The target is arsenate reductase from Stagnihabitans tardus: MTILGLSTCDTTKLALKTLTQKGIEARLRDIRAEPLSDQEIDRIVMEFGDRAVNKQSTTYRSFSAFLRESEPEAQIKAQAAVMKRPVITDGTTWTLGWTPETEARWS

The starting design is a 72-residue minibinder: NPPAADADDPDTPAGRAAALAQRLYNLRKVRIILRYYRRQARRGPPGRRRRYRLRYIRSRRIYLRLRREVAQ

Structure prediction before any mutation:
């Protein structure tokens, strides 16, 4: 199972720490170091829609009008840091964020 | 850095340089999106290829307009 996020993101690190403490094998994939593929971006937006984009982030607020009006796929492709983190997947199941519901799903 | 204050004024050399740099940055981001839409239209999910082709056509028109504005 893979945790997609940033190594500097507190929520992403908490997800990795919690799953590891439960003896569950999980790998943190830093999406700056290992960028999302076109297929992965498409799948994430198919699963979560606009929820995949953190419109409250400083990254999003720095967007030009063109980028701000663009679809979520294009926004994430242009600037991966705008994606909400973590995204967790085993290739079949995909979840967004770290909540009690998400933790129950991966435990 | 205090020197950035002149960059906020478009009537100064520093302000004009900053505005050009911002336009070039935006143009680069549009090009990334164009290439993504093109790839998805060609090799993306079969049920979504037409949608990405239409997005490519629209974004290409925007890209060409923005490129002309940078050249002026």
């Amino acid at each position: 199972m893979t945790i997609l996020g940033l190594s500097t993101c507190d929520t992403t690190k908490l997800a990795l720490k919690t799953l590891t403490q439960k003896g569950i094998e999980a790998r943190l994939r830093d999406i700056r170091a290992e960028p999302l593929s076109d297929q992965e971006i498409d799948r994430i937006v198919m699963e979560f829609g606009d929820r995949a984009v953190n419109k409250q982030s400083t990254t999003y607020r720095s967007f030009s009008a063109f980028l701000r009006e663009s679809e979520p796929e294009a926004q994430i492709k242009a600037q991966a840091a705008v994606m909400k983190r973590p995204v967790i997947t085993d290739g079949t199941t995909w979840t967004l964020g770290w909540t009690p519901e998400t933790e129950a799903r991966w435990s | 850095n205090p020197p950035a204050a002149d960059a906020d004024d478009p009537d100064t050399p520093a302000g004009r340089a900053a505005a050009l740099a911002q336009r070039l940055y935006n143009l680069r981001k549009v090009r990334i999106i164009l290439r993504y839409y093109r790839r998805q239209a060609r090799r993306g999910p079969p049920g979504r290829r037409r949608r990405y082709r239409l997005r490519y056509i629209r974004s290409r028109r925007i890209y060409l307009r923005l490129r002309r504005e940078v050249a002026q």

The site on the target is largely helical. Its helices contribute Asp38, Asp42, Thr59, Ser62, Phe66, Leu67, Glu69, Glu73, Ala74, Lys77 and Ala78, and its loops add Phe63, Ser64, Ser70, Glu71 and Gln79. All structures here are models, and every binding outcome is a prediction drawn from them, with nothing measured.

Each variant is built on the reference, meaning the best design so far, and compared with it. Substitutions are always in the binder. The first reference is the starting design, which the modeling cannot place on the target with any certainty.

Under Tyr36His, in the binder's second helix, predicted binding to the target is impaired. Histidine offers a smaller, more polar ring than tyrosine. Neither design has a dependable placement, so the decline cannot be traced to a particular contact. Tyr36 stays.

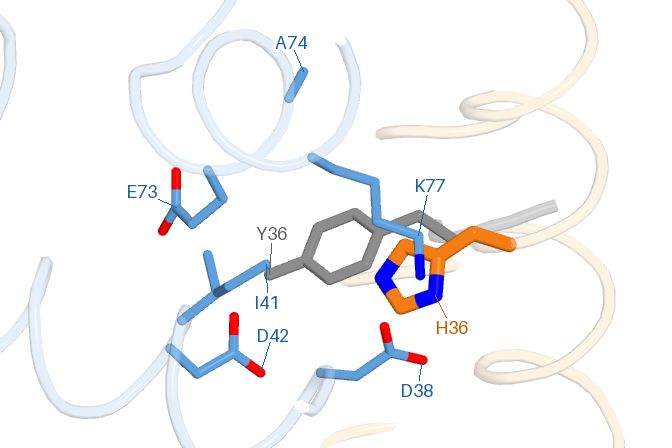
Tyr36His near target Asp38, Ile41, Asp42, Glu73, Ala74 and Lys77, with the old side chain in gray, the new one in orange and target residues in blue. Each close-up shows one of several predicted models, with close polar atoms joined by dashes; the text goes by what most predictions agree on, which may be fewer bonds.

With Tyr25Arg, also in the second helix, the modeled association with the target seems to hold. An aromatic ring gives way to one more positive charge on a binder already rich in arginine. The binder's position remains unresolved, and the substitution is not kept.

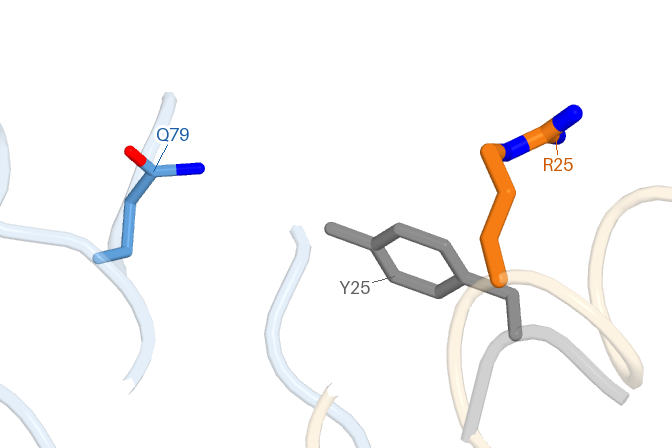
Tyr25Arg, shown with target Gln79.

Asp11Asn together with Asn26Gln appears inconsequential for predicted binding. The first removes a negative charge from a loop near the binder's N-terminus, and the second lengthens an amide side chain in the second helix. Both are mild changes, and the pair brings no defined interface. The reference is unchanged.

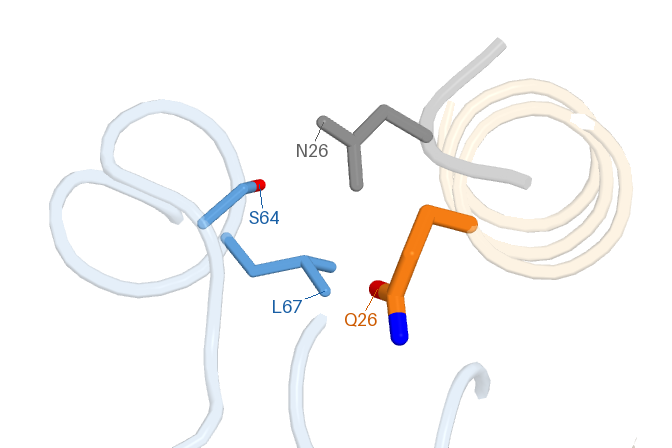
Asn26Gln beside target Ser64 and Leu67.

Should Tyr37Phe be adopted, the target is expected to be held more weakly. This second-helix substitution keeps the ring and removes only its hydroxyl. That hints at a use for the hydroxyl, although no partner can be assigned while both complexes are so uncertain. Tyr37 is retained.

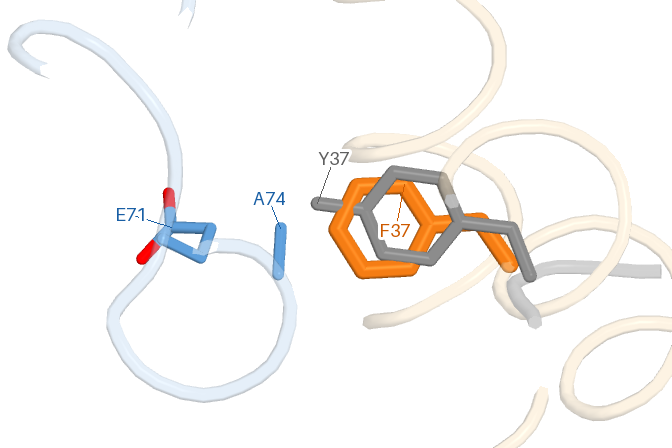
Tyr37Phe with target Glu71 and Ala74.

The Ile33Tyr form of the binder is predicted to grip the target less tightly. A compact, branched hydrocarbon in the second helix becomes a larger ring with a polar tip. Size or polarity could be responsible, but there are no trustworthy contacts to decide between them. Ile33 stays.

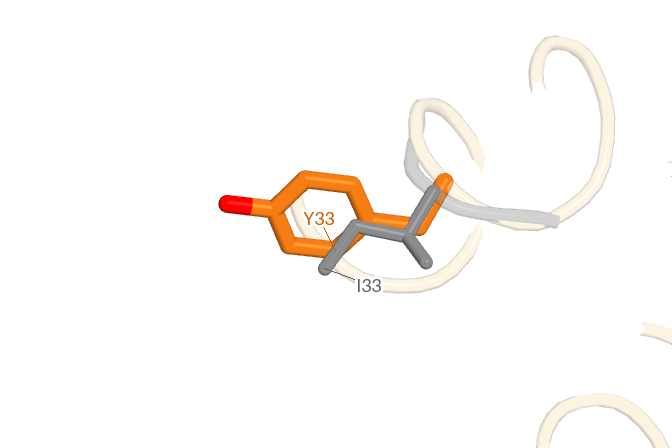
Ile33Tyr, with the old binder laid onto the new pose and no target residue near enough to draw.

Note: Tyr36Lys combined with Ile62Tyr is expected to weaken the complex with the target. The second helix trades a ring for a flexible, charged chain, while the third helix gains a ring. The binder still finds no settled position, and the effects of the two substitutions cannot be separated. Neither is kept.

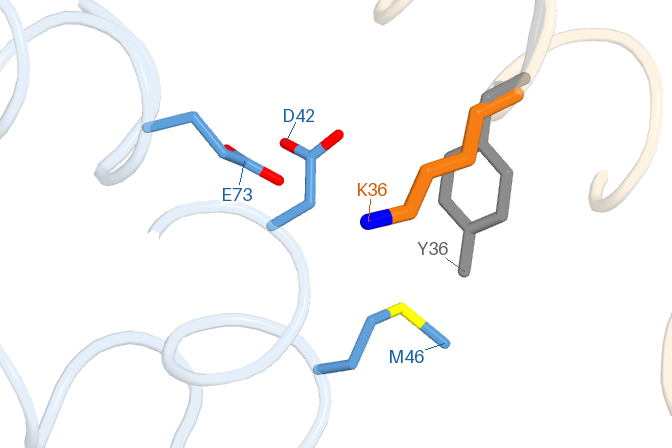
Tyr36Lys with target Asp42, Met46 and Glu73, the old binder being laid onto the new pose.

Under Tyr36Asp, computed binding to the target is impaired. Aspartate is short, negatively charged and a poor helix former, and the complex remains ill defined. Every variant so far with a more polar residue at binder position 36 has fallen behind, which suggests that polarity is unhelpful there. The starting design remains the reference.

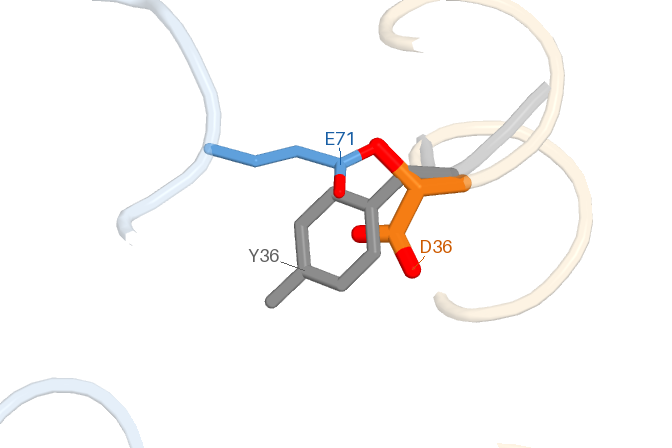
Tyr36Asp and target Glu71, with the old binder laid onto the new pose.

With Arg28Ala and Tyr36Phe, both in the second helix, the predicted association with the target seems to improve. The binder now takes up a well-defined position. Its Phe36 lies against target Asp38, Glu73, Ala74 and Lys77, while Ala28 makes no consistent contact with the target. Although three of the ring's neighbors are charged, their side-chain carbons and the alanine methyl can provide a nonpolar bed for it.

Direct contact makes Phe36 the more obvious contributor, but this comparison cannot divide the credit. Both substitutions are carried forward, and the variant becomes the reference.

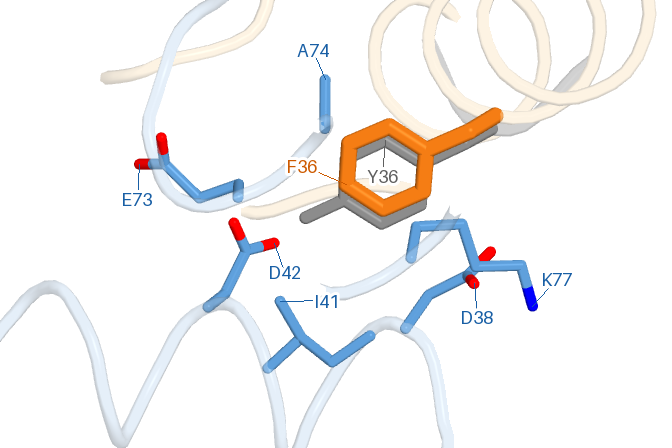
Tyr36Phe among target Asp38, Ile41, Asp42, Glu73, Ala74 and Lys77.

Phe36Tyr, which restores the original ring while keeping Ala28, appears strongly detrimental to predicted binding. The ring's seat against target Asp38, Glu73, Ala74 and Lys77 is lost, along with any reliable placement of the binder. Ala28 is therefore not sufficient by itself, and phenylalanine matters in this background. The hydroxyl probably crowds the site or sheds water without finding a suitable partner, a reading consistent with the poor showing of the other polar residues at this position. Phe36 stays.

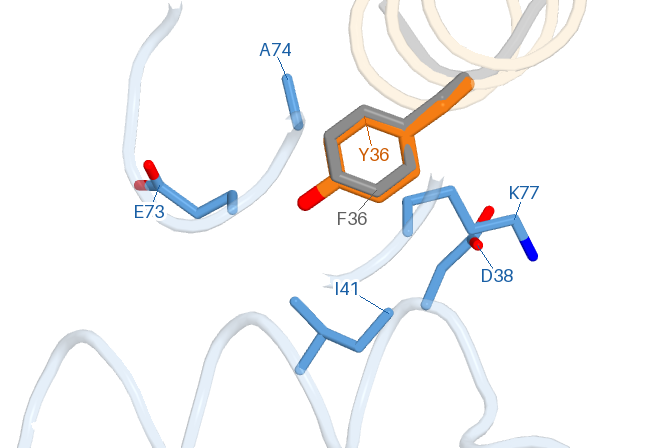
Phe36Tyr with target Asp38, Ile41, Glu73, Ala74 and Lys77.

Should Tyr37Phe be adopted in the present reference, the target is predicted to be held far more weakly. Binder Tyr37 rests against target Ala74, and its hydroxyl hydrogen-bonds to target Glu71. Phenylalanine could supply the first contact but not the second, and the modeled complex loses its definition. The same substitution also set back the starting design. Adjacent rings thus have opposite preferences, with the hydroxyl disfavored at position 36 and favored at 37. The reference keeps Tyr37.

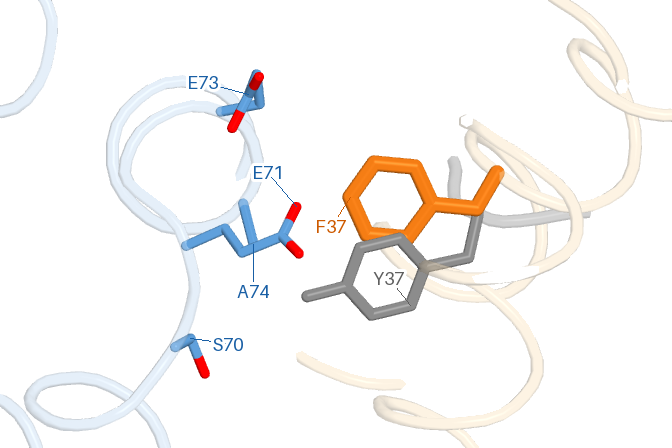
Tyr37Phe near target Ser70, Glu71, Glu73 and Ala74.

The Tyr52Gln form of the binder grips the target much less tightly in the prediction. From the third helix, binder Tyr52 hydrogen-bonds to target Asp42. Glutamine can also donate a hydrogen bond, yet the variant no longer docks in a definite way. The likely explanation is that this position needs the reach and rigid bulk of the ring as well as a polar tip. Tyr52 is retained.

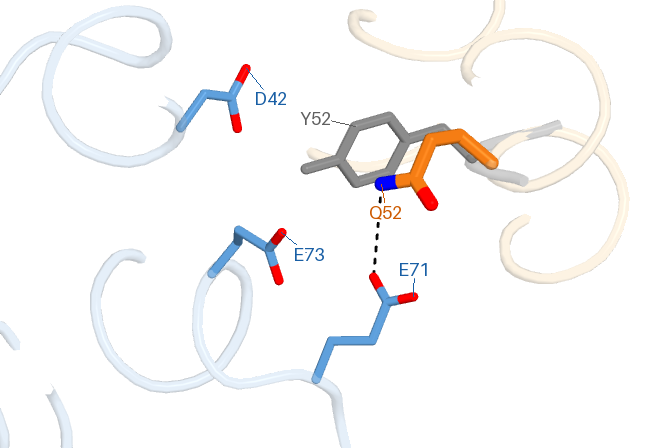
Tyr52Gln with target Asp42, Glu71 and Glu73.

Note: Val30Glu is expected to weaken the complex with the target. Binder Val30, in the second helix, sits against the ring of target Phe66, and with glutamate the binder's placement becomes uncertain. A small hydrophobic side chain suits an aromatic surface, whereas a carboxylate at this spot would probably be partly shielded from water with nothing to balance its charge. Val30 stays.

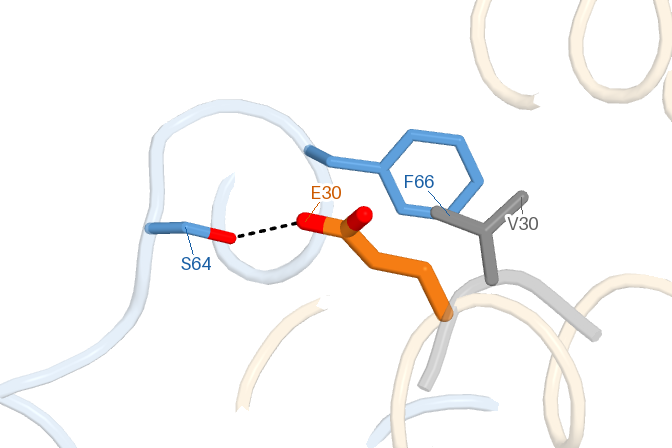
Val30Glu beside target Ser64 and Phe66.

Under Arg55Asn and Ser59Trp, both in the third helix, predicted binding to the target is severely impaired. In the reference, binder Arg55 runs alongside target Glu71 and forms a salt bridge with it, while binder Ser59 touches target Phe66. The variant has no credible docked arrangement. Asparagine lacks the length and charge for the bridge, and tryptophan may be too large for the space serine fills. Either or both could account for the loss, and neither is carried forward.

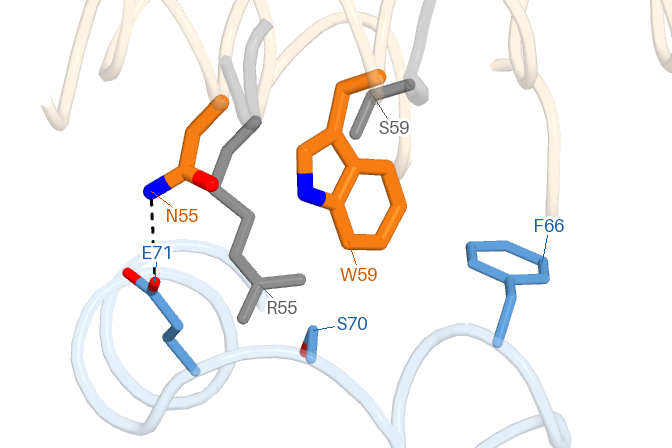
Arg55Asn and Ser59Trp with target Phe66, Ser70 and Glu71.

With Ile33Lys, the modeled association with the target seems to deteriorate sharply. Binder Ile33 nestles among target Phe66, Leu67, Ala74 and Ala78, an entirely nonpolar group. Lysine would bring a charge into that group, and the binder ceases to hold a defined position. Taken with the earlier tyrosine variant, this points to a need for a compact hydrocarbon side chain. Ile33 remains.

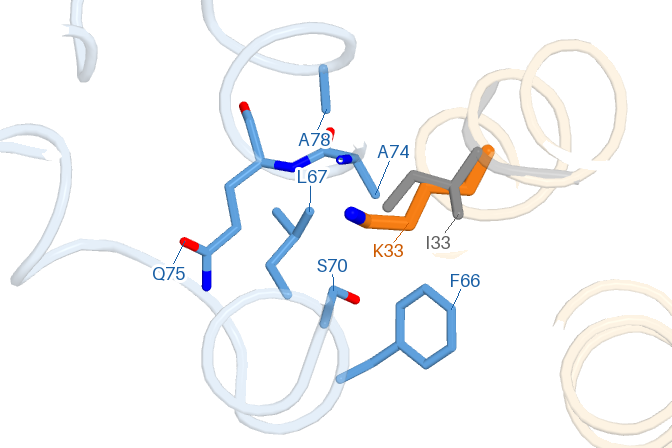
Ile33Lys, laid onto the earlier design's pose, with target Phe66, Leu67, Ser70, Ala74, Gln75 and Ala78.

Ile62Glu, in the third helix, appears highly beneficial to predicted binding. Both the old and new side chains touch target Phe66, glutamate presumably through its methylene groups. Elsewhere, binder Arg58 gains contact with target Phe66, and binder Tyr52 gives up its hydrogen bond to target Asp42 while settling against target Glu73.

These small shifts do not readily explain so large a gain. One possibility is that the carboxylate stays in water and offsets the positive charge of nearby binder arginines, steadying the helix. The contrast with Val30Glu shows that two positions touching the same target ring can respond very differently to glutamate. The Glu62 variant becomes the reference.

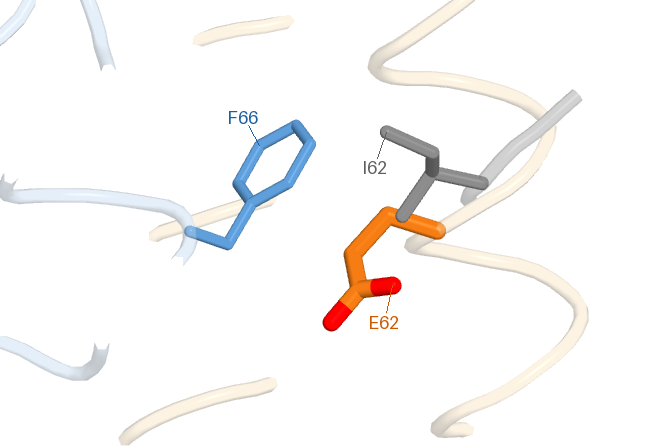
Ile62Glu next to target Phe66.

Should Lys29Asn be adopted, the target is expected to be held more tightly. Binder Lys29, in the second helix, lies against target Leu67 and Ala78 and hydrogen-bonds to the backbone of the latter. Asparagine keeps both packing contacts and hydrogen-bonds to target Gln79 instead. Earlier in the same helix, binder Gln22 gains a hydrogen bond to the backbone of target Ser62, and binder Tyr25 both touches and hydrogen-bonds to that serine.

There are losses too, as binder Ile33 parts from target Ala78 and binder Arg58 loses a salt bridge with target Glu69. A shorter, neutral side chain may let this end of the helix sit closer to the target, extending the interface enough to outweigh them. Asn29 joins the reference.

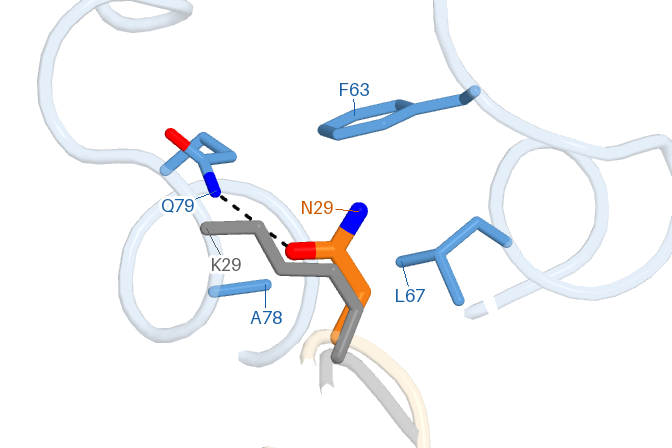
Lys29Asn with target Phe63, Leu67, Ala78 and Gln79.

The Arg55Lys form of the binder is predicted to grip the target about as tightly. Lysine reproduces both the packing against target Glu71 and the salt bridge to it. Binder Tyr37 moves its hydrogen bond from the side chain of that glutamate to its backbone. A long, positively charged side chain seems to be enough at position 55, with no special need for a guanidinium group. With nothing gained, Arg55 stays.

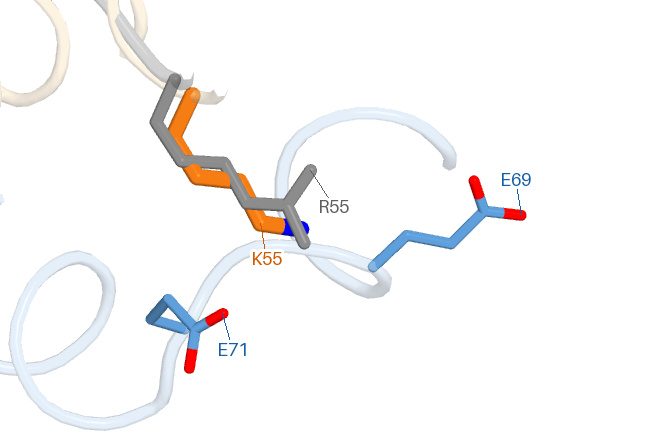
Arg55Lys with target Glu69 and Glu71.

Note: Gln40His is expected to leave the strength of the complex essentially unchanged. Binder Gln40, late in the second helix, hydrogen-bonds to target Asp42. Histidine keeps that bond and adds ring contacts with target Asp38 and Asp42. Binder Arg48 gains a salt bridge with target Glu71, binder Arg55 hydrogen-bonds to the backbone of target Glu69, and binder Tyr37 again switches to the backbone of target Glu71. The additional contacts bring no clear benefit, perhaps because exposed polar interactions largely replace ones made with water. Gln40 is retained.

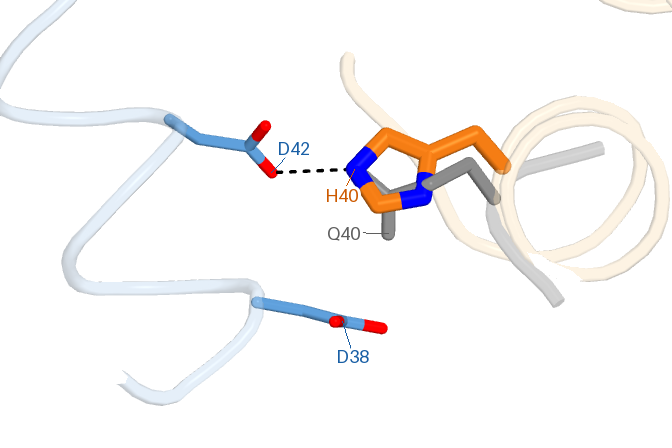
Gln40His beside target Asp38 and Asp42.

Under Arg58Ala, predicted binding to the target is preserved. In the present reference this third-helix arginine only grazes target Phe66 and Glu69, and alanine still brushes the phenylalanine. Binder Tyr37 picks up a hydrogen bond to the backbone of target Glu71. The arginine appears to contribute little, which agrees with its salt bridge having been lost during an earlier improvement. The reference stands.

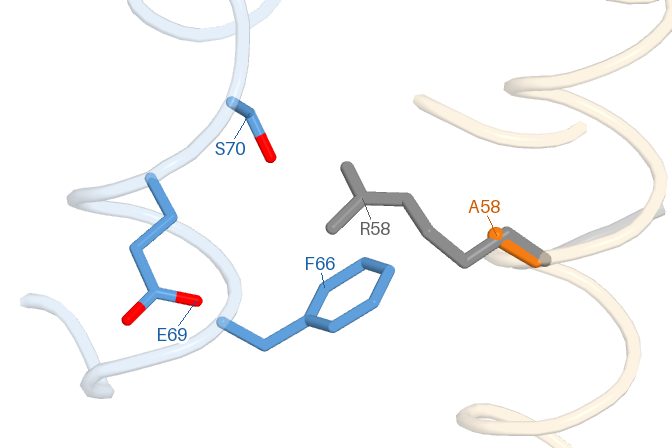
Arg58Ala with target Phe66, Glu69 and Ser70.

The best design overall is the reference established by Lys29Asn, carrying Arg28Ala, Lys29Asn, Tyr36Phe and Ile62Glu. It is predicted to bind far better than the starting design, through a confidently modeled interface. Its sequence is: NPPAADADDPDTPAGRAAALAQRLYNLANVRIILRFYRRQARRGPPGRRRRYRLRYIRSRREYLRLRREVAQ

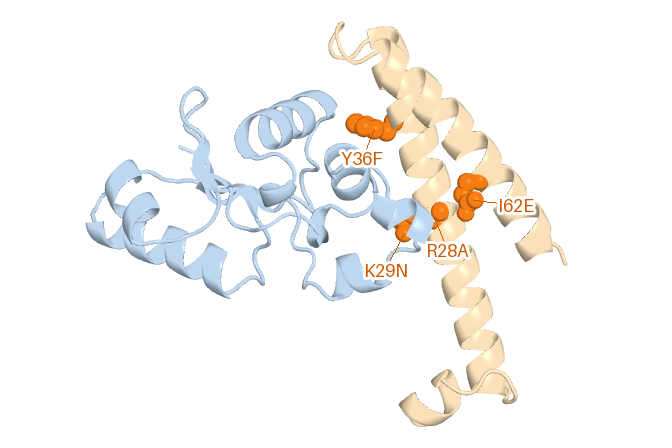
The whole final complex, with the target in pale blue, the binder in pale orange and side chains that differ from the start as orange spheres.

For this target, the predictions favor a hydrophobic stripe along the binder's second helix, bordered by polar contacts. Binder Val30 and Ile33 cover the nonpolar patch formed by target Phe66, Leu67 and Ala74, and the untested binder Ile32 adjoins target Lys77 and Ala78. Position 36 favors phenylalanine against target Asp38, Glu73, Ala74 and Lys77. At position 29, a short, neutral asparagine does better than lysine, reaching target Gln79 as binder Gln22 and Tyr25 engage target Ser62.

The target's acidic residues are best met with hydrogen-bond donors and positive charges. Binder Tyr37 bonds to target Glu71 and binder Tyr52, in the final model, to target Glu73, and both positions favor tyrosine over the replacements tried. Arginine or lysine at position 55 pairs with target Glu71, and glutamine or histidine at position 40 serves target Asp42. The model also shows untested salt bridges from binder Arg39, Arg48 and Arg51 to target Asp38, Glu73 and Glu71, respectively, though the first of these arginines lies close to the like charge of target Lys77. Beside target Phe66, binder position 62 strongly favors glutamate over isoleucine for reasons that remain uncertain, while position 58 tolerates alanine.

The changes to avoid, according to these predictions, are glutamate at binder position 30, a charge or a bulky polar ring at 33, a hydroxyl or other polar group at 36, removal of the hydroxyl at 37, loss of the tyrosine at 52, and shortening and neutralizing 55 while enlarging 59.